Engineer: This site on a DUF2383 domain-containing protein is mostly helical and crowded with charged and polar side chains. Water already solvates such groups well, so what can an antibody Fv offer them instead?

Target: MLLSETQAACNDLLELIEESIDLYQDHAAQLPASDRKAQLDRLMEERQQLLEELQQQARQSLGLRPRAADLDMEGLTHLLGQFRSLWQSPEGVALEVMRDQEKAVHDALTKLQQQDEGLPEHLQLSLRKLADHLTAIAPWWRP

Starting design: VH: QVQLVESGAEVKKPGSSVKVSCKASGGTFSDLVLSWVRQAPGRGLEWMGRFIPFLDKTNYAQNFPGRVTITADKSTSTVYMELRSLTSDDTAVYYCARLNREIPTWVWGQGTMVTVSS VL: AIRMTQSPSTLSASVGDRVTITCRASQTISSYLAWYQQKPGKAPKLLIYDAYRLHSGVPSRFSGSGSGTEFTLTISSLQPDDFATYYCQQSLWPAILTFGQGTRLEIK

Backbone model:
């Protein structure tokens, strides 16, 4: 059975959230100890909890199975990091990579929010928590 | 509190473009979530698009395909909205607004009247 | 996208009257609904958020109710300052501004 546009948009969002968490774990070592690092660590732990909640709600409410990220994130991230290191510090490269991923997460959430098909209430509540989280974490990615 | 101040009223001919500015002051520009909303005389409020400075990311409303461009100048804390191919239906007050982080509401600029007439 | 529909489009009433304005969402939005008041030449001002919570400084004659897809704004005893246009806004997705078409409240 083909997925609806709403189901596909939800799957895309979940994959991008998972990729953002994996990407942060790969780059966290490039961030020096600081208030920024402490806040990002805390907020990305919150994101992991939100991802698990969203995956559960998507399964229960839409019948979706979460998909593992299917990109070679370590290889892709390493290649992009080497290219960018010609222009920036390791910390700067890590933050820019995360900002690019955040743009993708924001786009996927917006696409889901713009669907005409209404979402089940429990999924709406979990997605609202995600939206609030994305607003709260955004200042901590700035250079 | 961040204050939003918009550019002055403009009169434009059909087929031309308009670029409205919105200067943010009293806070950190990169921490904002900004939107443009318009209101034709006697009509309701119509969302045009959103700009997120810290991501340099714009999302546009579906009802303005290809006609709106939102840009920013970080050094002056100013966001711009350009609307192209103007018609008389584009005569409206154009508002910029910022998202309030504590409650799901918006704080508005004073509005810019754009009049499109021959 | 979520669409918001208000009724009535225009309402005539006298000082002291009780008035009710209705808003319908095209999808369930739980209780994530805001009400704004706008006077001519001014930007909208927040009255109520989360369907029923009065914003700071708003007189208690204003109240809101509803959930799901149907919502109401009530003014219990109309004052001269209350003649304005009223808008509902979905706030399930607050970064996407979606408003009802508005209700103009006029002096009878």

Analyst: That depends on how hydrogen bonds, charge and shape work together. None of these binders has been made or assayed; structures and outcomes alike are computed. H: and L: mark the antibody's heavy and light chains, unprefixed residues are the target's, and numbering is sequential along each chain. The parent is the best design so far.

Engineer: Would you keep L:W93Y or drop it?

Analyst: Drop it; predicted binding suffers badly. In CDR-L3, the tryptophan lies against Q113, L127 and R128, while the tyrosine candidate cannot be placed reliably on the target. The broad indole may provide support that this version of the loop needs.

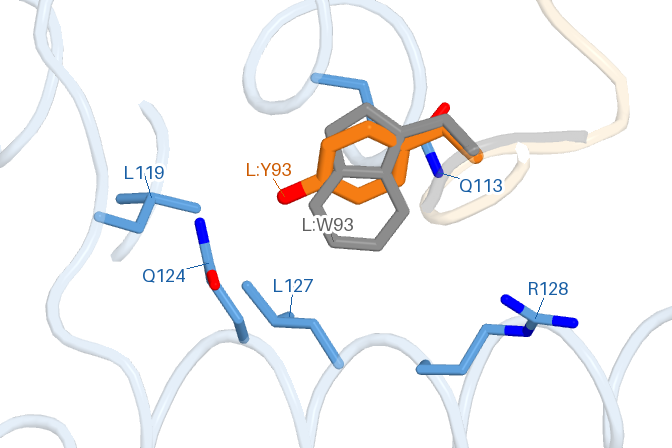
L:W93Y is laid onto the parent's pose, with the old side chain gray, the new one orange, and target residues including Q113, L127 and R128 blue. Throughout, dashed lines are the polar contacts of just the one model drawn; some don't hold up in repeat predictions, and the text doesn't count them.

Engineer: Is H:K57H a poorer binder than the parent?

Analyst: No, it is predicted to be far better, and it becomes the parent. This CDR-H2 lysine forms a salt bridge with D107; histidine hydrogen-bonds to D107 and also rests against K103. Plausibly, a mostly neutral ring suits that positive neighbour better. Elsewhere, H:I52 meets H106 and the backbones of H:Y60 and H:Q62 bond to Q114, while L:A1 and L:Q27 give up hydrogen bonds.

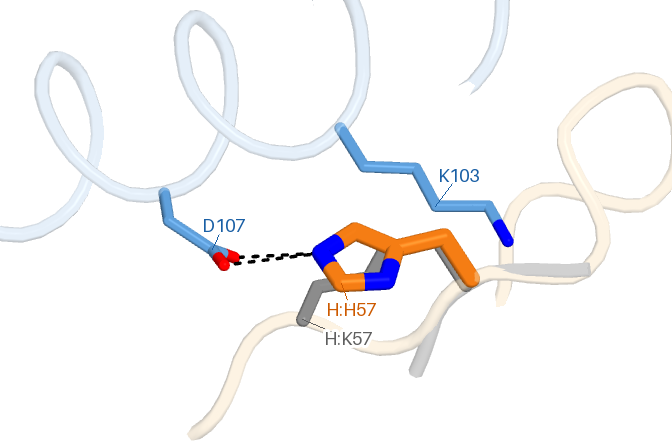
H:K57H is shown with K103 and D107.

Engineer: Can you tell me whether H:L55F makes a weaker binder?

Analyst: Yes, a much weaker one in the prediction. The CDR-H2 leucine nestles against R99, E102 and H106. With phenylalanine, no trustworthy binding arrangement emerges, so crowding by the larger ring is only a guess.

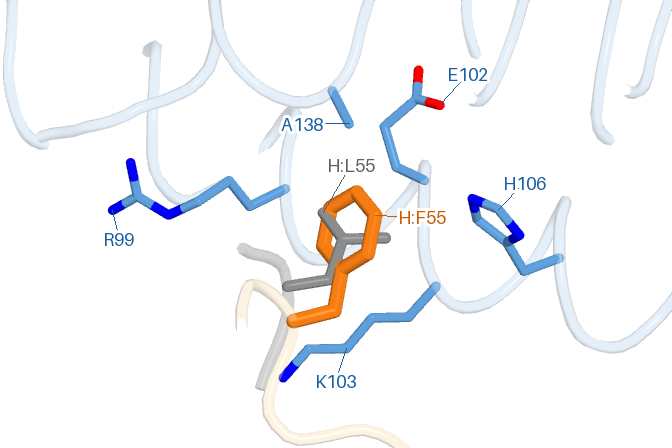
H:L55F appears among R99, E102, K103, H106 and A138.

Engineer: Does L:Q27N bind the target more tightly than the parent?

Analyst: No, modelled binding is essentially unchanged, so glutamine stays. The shorter CDR-L1 amide loses some packing against Q124, but still touches G118 and hydrogen-bonds to Q124 and the L119 backbone, which apparently suffices.

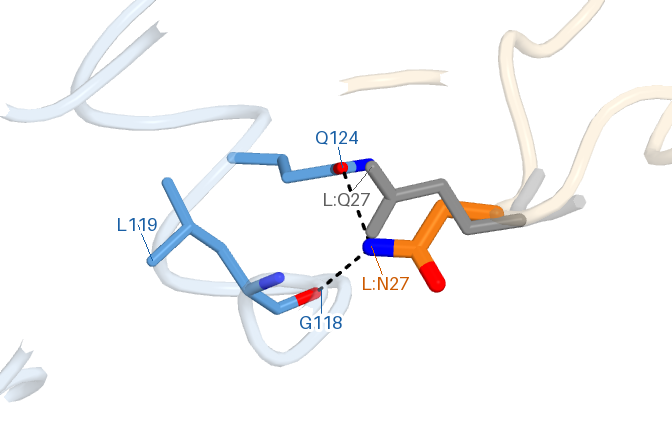
L:Q27N is drawn beside G118, L119 and Q124.

Engineer: Would you keep or drop L:Q27R?

Analyst: Keep it as the new parent; predicted binding improves. Arginine stays against G118 but trades the bonds to L119 and Q124 for the backbone of Q115 and D116, and L:A1 regains its bonds to Q114 and D116. A long, positive side chain probably suits this acidic target loop better than either amide.

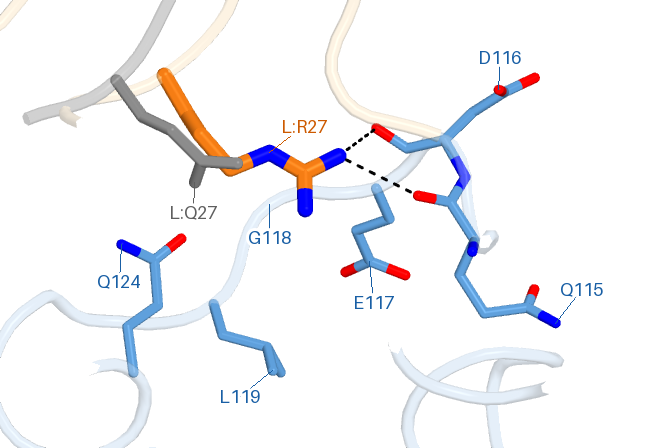
L:Q27R is shown with Q124 and the stretch from Q115 to L119.

Engineer: Is H:H57S poorer than the parent?

Analyst: Yes, it is expected to bind less well. Serine preserves both the K103 contact and the D107 hydrogen bond, so the local contacts do not explain the decline. Farther away, contacts come and go, with the bond from H:Q62 to Q114 among the losses.

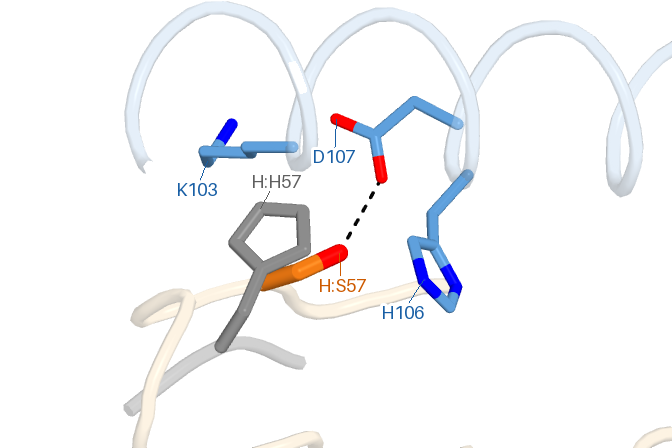
H:H57S appears with K103, H106 and D107.

Engineer: I wonder whether L:S91T weakens binding.

Analyst: It is predicted to be no weaker, just equivalent, and serine stays. This CDR-L3 position bonds to R128 through its backbone, which either residue can supply.

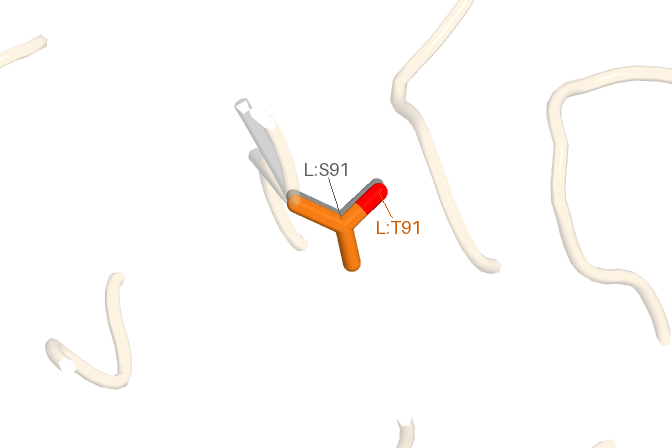
L:S91T is shown with no target residue near enough to draw.

Engineer: Does L:W93Y+L:P94L bind more tightly than the parent?

Analyst: Yes, computed binding is tighter, and both substitutions carry forward. Tyrosine retains Q113 and Q124 but gives up tryptophan's reach to L127 and R128. Leucine keeps proline's R128 contact, adds A131 and makes a backbone hydrogen bond to Q113, while L:Y32 and L:L92 pick up L125. Replacing proline frees a backbone NH and may help the loop accommodate tyrosine. However, the parent has also changed since L:W93Y alone, so neither substitution earns separate credit.

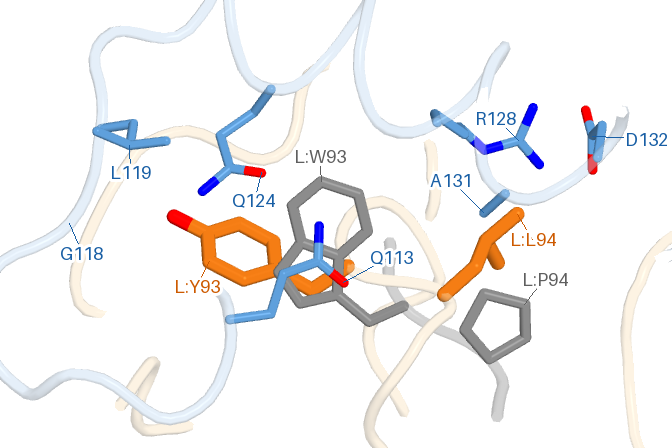
L:W93Y+L:P94L is drawn with target residues including Q113, Q124, R128 and A131.

Engineer: Is L:Y93D one to keep or drop?

Analyst: Drop it; binding is predicted to fall sharply. Tyrosine leans on Q113 and Q124, whereas the aspartate candidate has no dependable placement. A short, charged side chain may cover too little of that surface and be costly to take out of water.

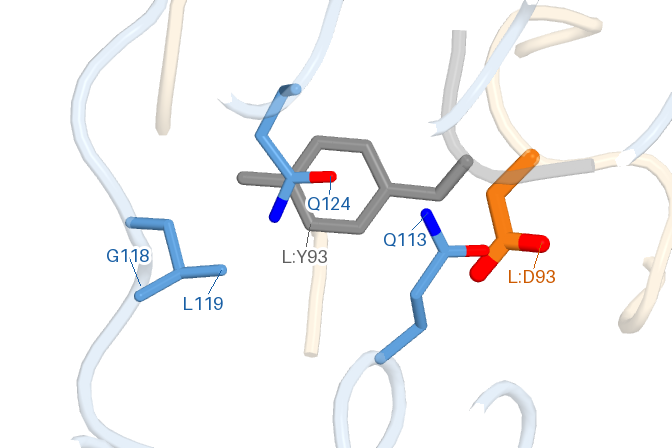
L:Y93D is laid onto the parent's pose near Q113, G118, L119 and Q124.

Engineer: Does L:T28H give a poorer binder than the parent?

Analyst: No, an equivalent one by prediction, so threonine remains. Both residues touch E121 from CDR-L1, and an added bond from L:R27 to the Q115 backbone brings no evident benefit.

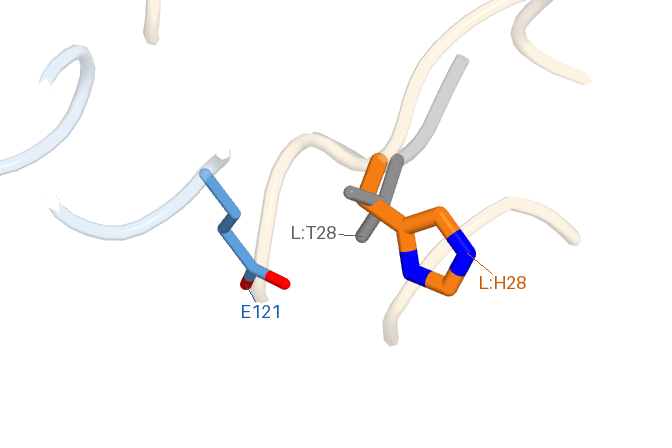
L:T28H is shown beside E121.

Engineer: Could you say whether L:Y32D makes binding weaker?

Analyst: Yes, far weaker as modelled. The CDR-L1 tyrosine lies across L125 and R128, and aspartate exchanges that packing for a salt bridge with R128. An ion pair apparently cannot repay the lost ring surface and the cost of desolvation. Other contacts shift too, including the loss of H:R101 packing against T135.

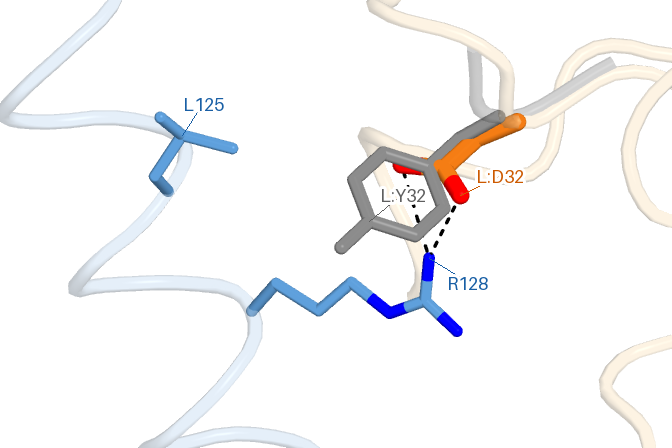
L:Y32D appears with L125 and R128.

Engineer: Does H:F54L+H:L55F hold the target more tightly than the parent?

Analyst: No, predicted binding is weaker. In CDR-H2, H:L54 keeps A138 and R142 but swaps P139 for R99. H:F55 adds K103, H106 and A138 to leucine's R99, E102 and W141. Among nearby changes, H:H57 leaves K103 and H:N59 loses H106 and its bond to D107. The relocated ring may unsettle its neighbours, though the effects of the substitutions cannot be separated here.

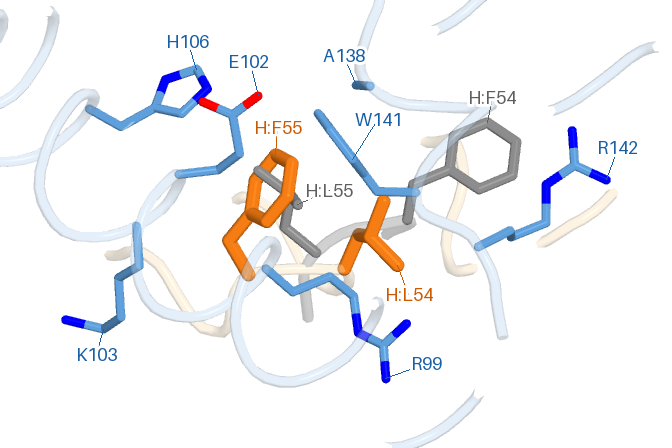
H:F54L+H:L55F is shown with target residues including R99, H106, A138, W141 and R142.

Engineer: Would you keep H:L99E+L:A95V?

Analyst: Drop it; computed binding suffers. The CDR-H3 leucine only grazes T135, and glutamate finds no lasting partner. In CDR-L3, valine touches L109, T110 and Q113 as alanine does, but loses the backbone bond to Q113. The bond from H:R50 to T110 also goes. The extra bulk, the new charge or both could be responsible.

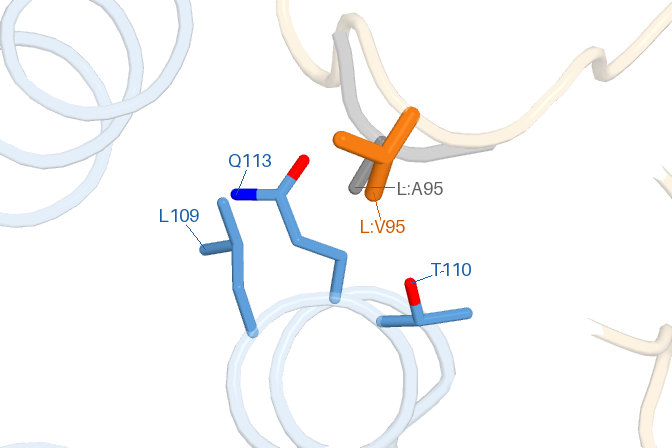
L:A95V is drawn with L109, T110 and Q113.

Engineer: Is L:S91T+L:Y93W a poorer binder than the parent?

Analyst: Yes, it is predicted to be poorer. Threonine preserves the backbone bond to R128, and tryptophan adds L127 and R128 to tyrosine's contacts. Yet H:Y60 and H:Q62 lose Q114, and H:N59 leaves H106. Since L:S91T alone is neutral in an earlier parent, the indole may fit less well beside L:L94, but this pair does not isolate that.

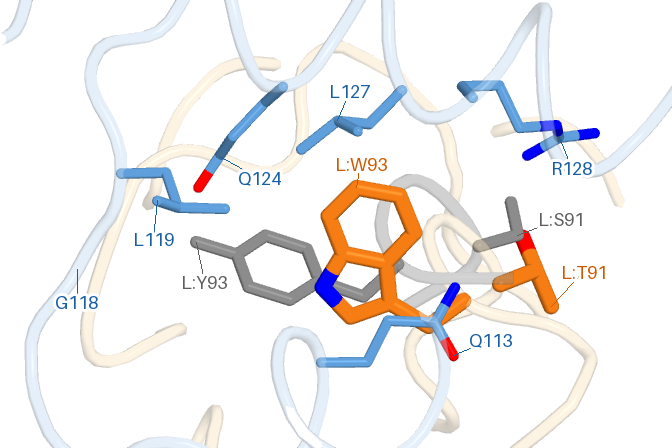
L:S91T+L:Y93W appears with target residues including Q113, Q124, L127 and R128.

Engineer: I wonder whether H:I52F makes a weaker binder.

Analyst: Not weaker, just equivalent in the prediction, so isoleucine stays. Either hydrophobic side chain meets H106 from CDR-H2. The bond from H:R50 to T110 disappears without an apparent net cost.

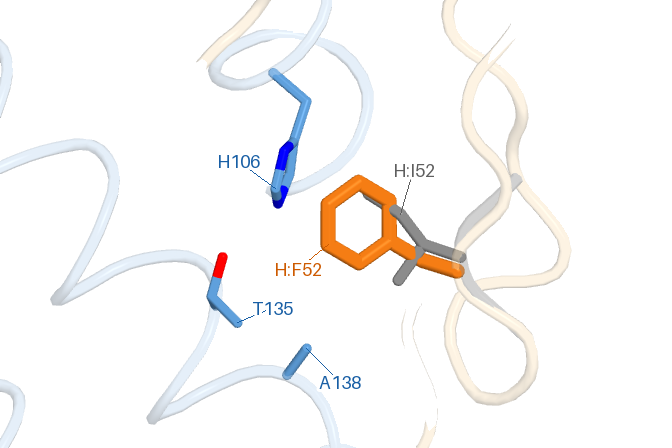
H:I52F is shown with H106, T135 and A138.

Engineer: Does L:Y93L bind more tightly than the parent?

Analyst: No, expected binding is about the same, and tyrosine stays. Leucine covers Q113 and Q124 too, suggesting that this version of the loop needs uncharged bulk there but can do without a ring.

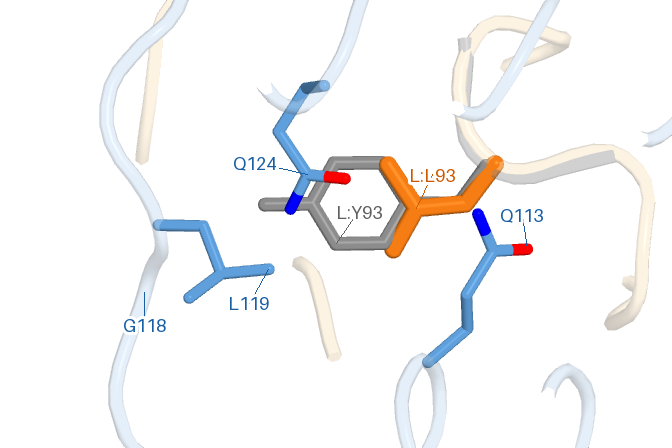
L:Y93L is drawn with Q113, G118, L119 and Q124.

Engineer: Which candidate is best overall?

Analyst: The one carrying H:K57H+L:Q27R+L:W93Y+L:P94L. It is predicted to bind far better than the starting design, with a confidently modelled interface.

Final design: VH: QVQLVESGAEVKKPGSSVKVSCKASGGTFSDLVLSWVRQAPGRGLEWMGRFIPFLDHTNYAQNFPGRVTITADKSTSTVYMELRSLTSDDTAVYYCARLNREIPTWVWGQGTMVTVSS VL: AIRMTQSPSTLSASVGDRVTITCRASRTISSYLAWYQQKPGKAPKLLIYDAYRLHSGVPSRFSGSGSGTEFTLTISSLQPDDFATYYCQQSLYLAILTFGQGTRLEIK

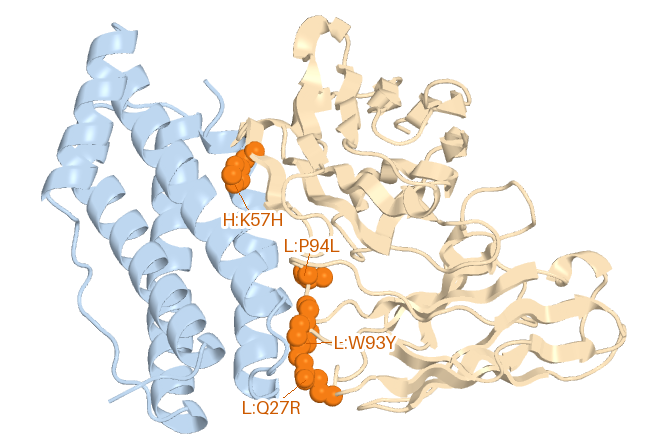
The whole final complex shows the target in pale blue, the binder in pale orange, and side chains that differ from the start as orange spheres.

Engineer: What does this target want from a binder?

Analyst: The predictions favor an interface carried by CDR-H2, CDR-L1 and CDR-L3, with side chains laid against the polar helices and hydrogen bonds alongside. On the heavy chain, that means histidine at H:57 between K103 and D107, with phenylalanine at H:54 and leucine at H:55. Either isoleucine or phenylalanine serves at H:52.

On the light chain, they favor arginine at L:27 reaching the backbone around D116, and tyrosine at L:32 over L125 and R128. CDR-L3 does best with tyrosine or leucine at L:93 alongside leucine at L:94, while small alanine is the safer choice at L:95. Serine and threonine both preserve the backbone bond from L:91.

They argue against aspartate at L:32 or L:93, phenylalanine at H:55, and tyrosine at L:93 in the otherwise unchanged starting design. Avoid trading established packing for a salt bridge, or assuming that a larger side chain helps because it touches more of the target.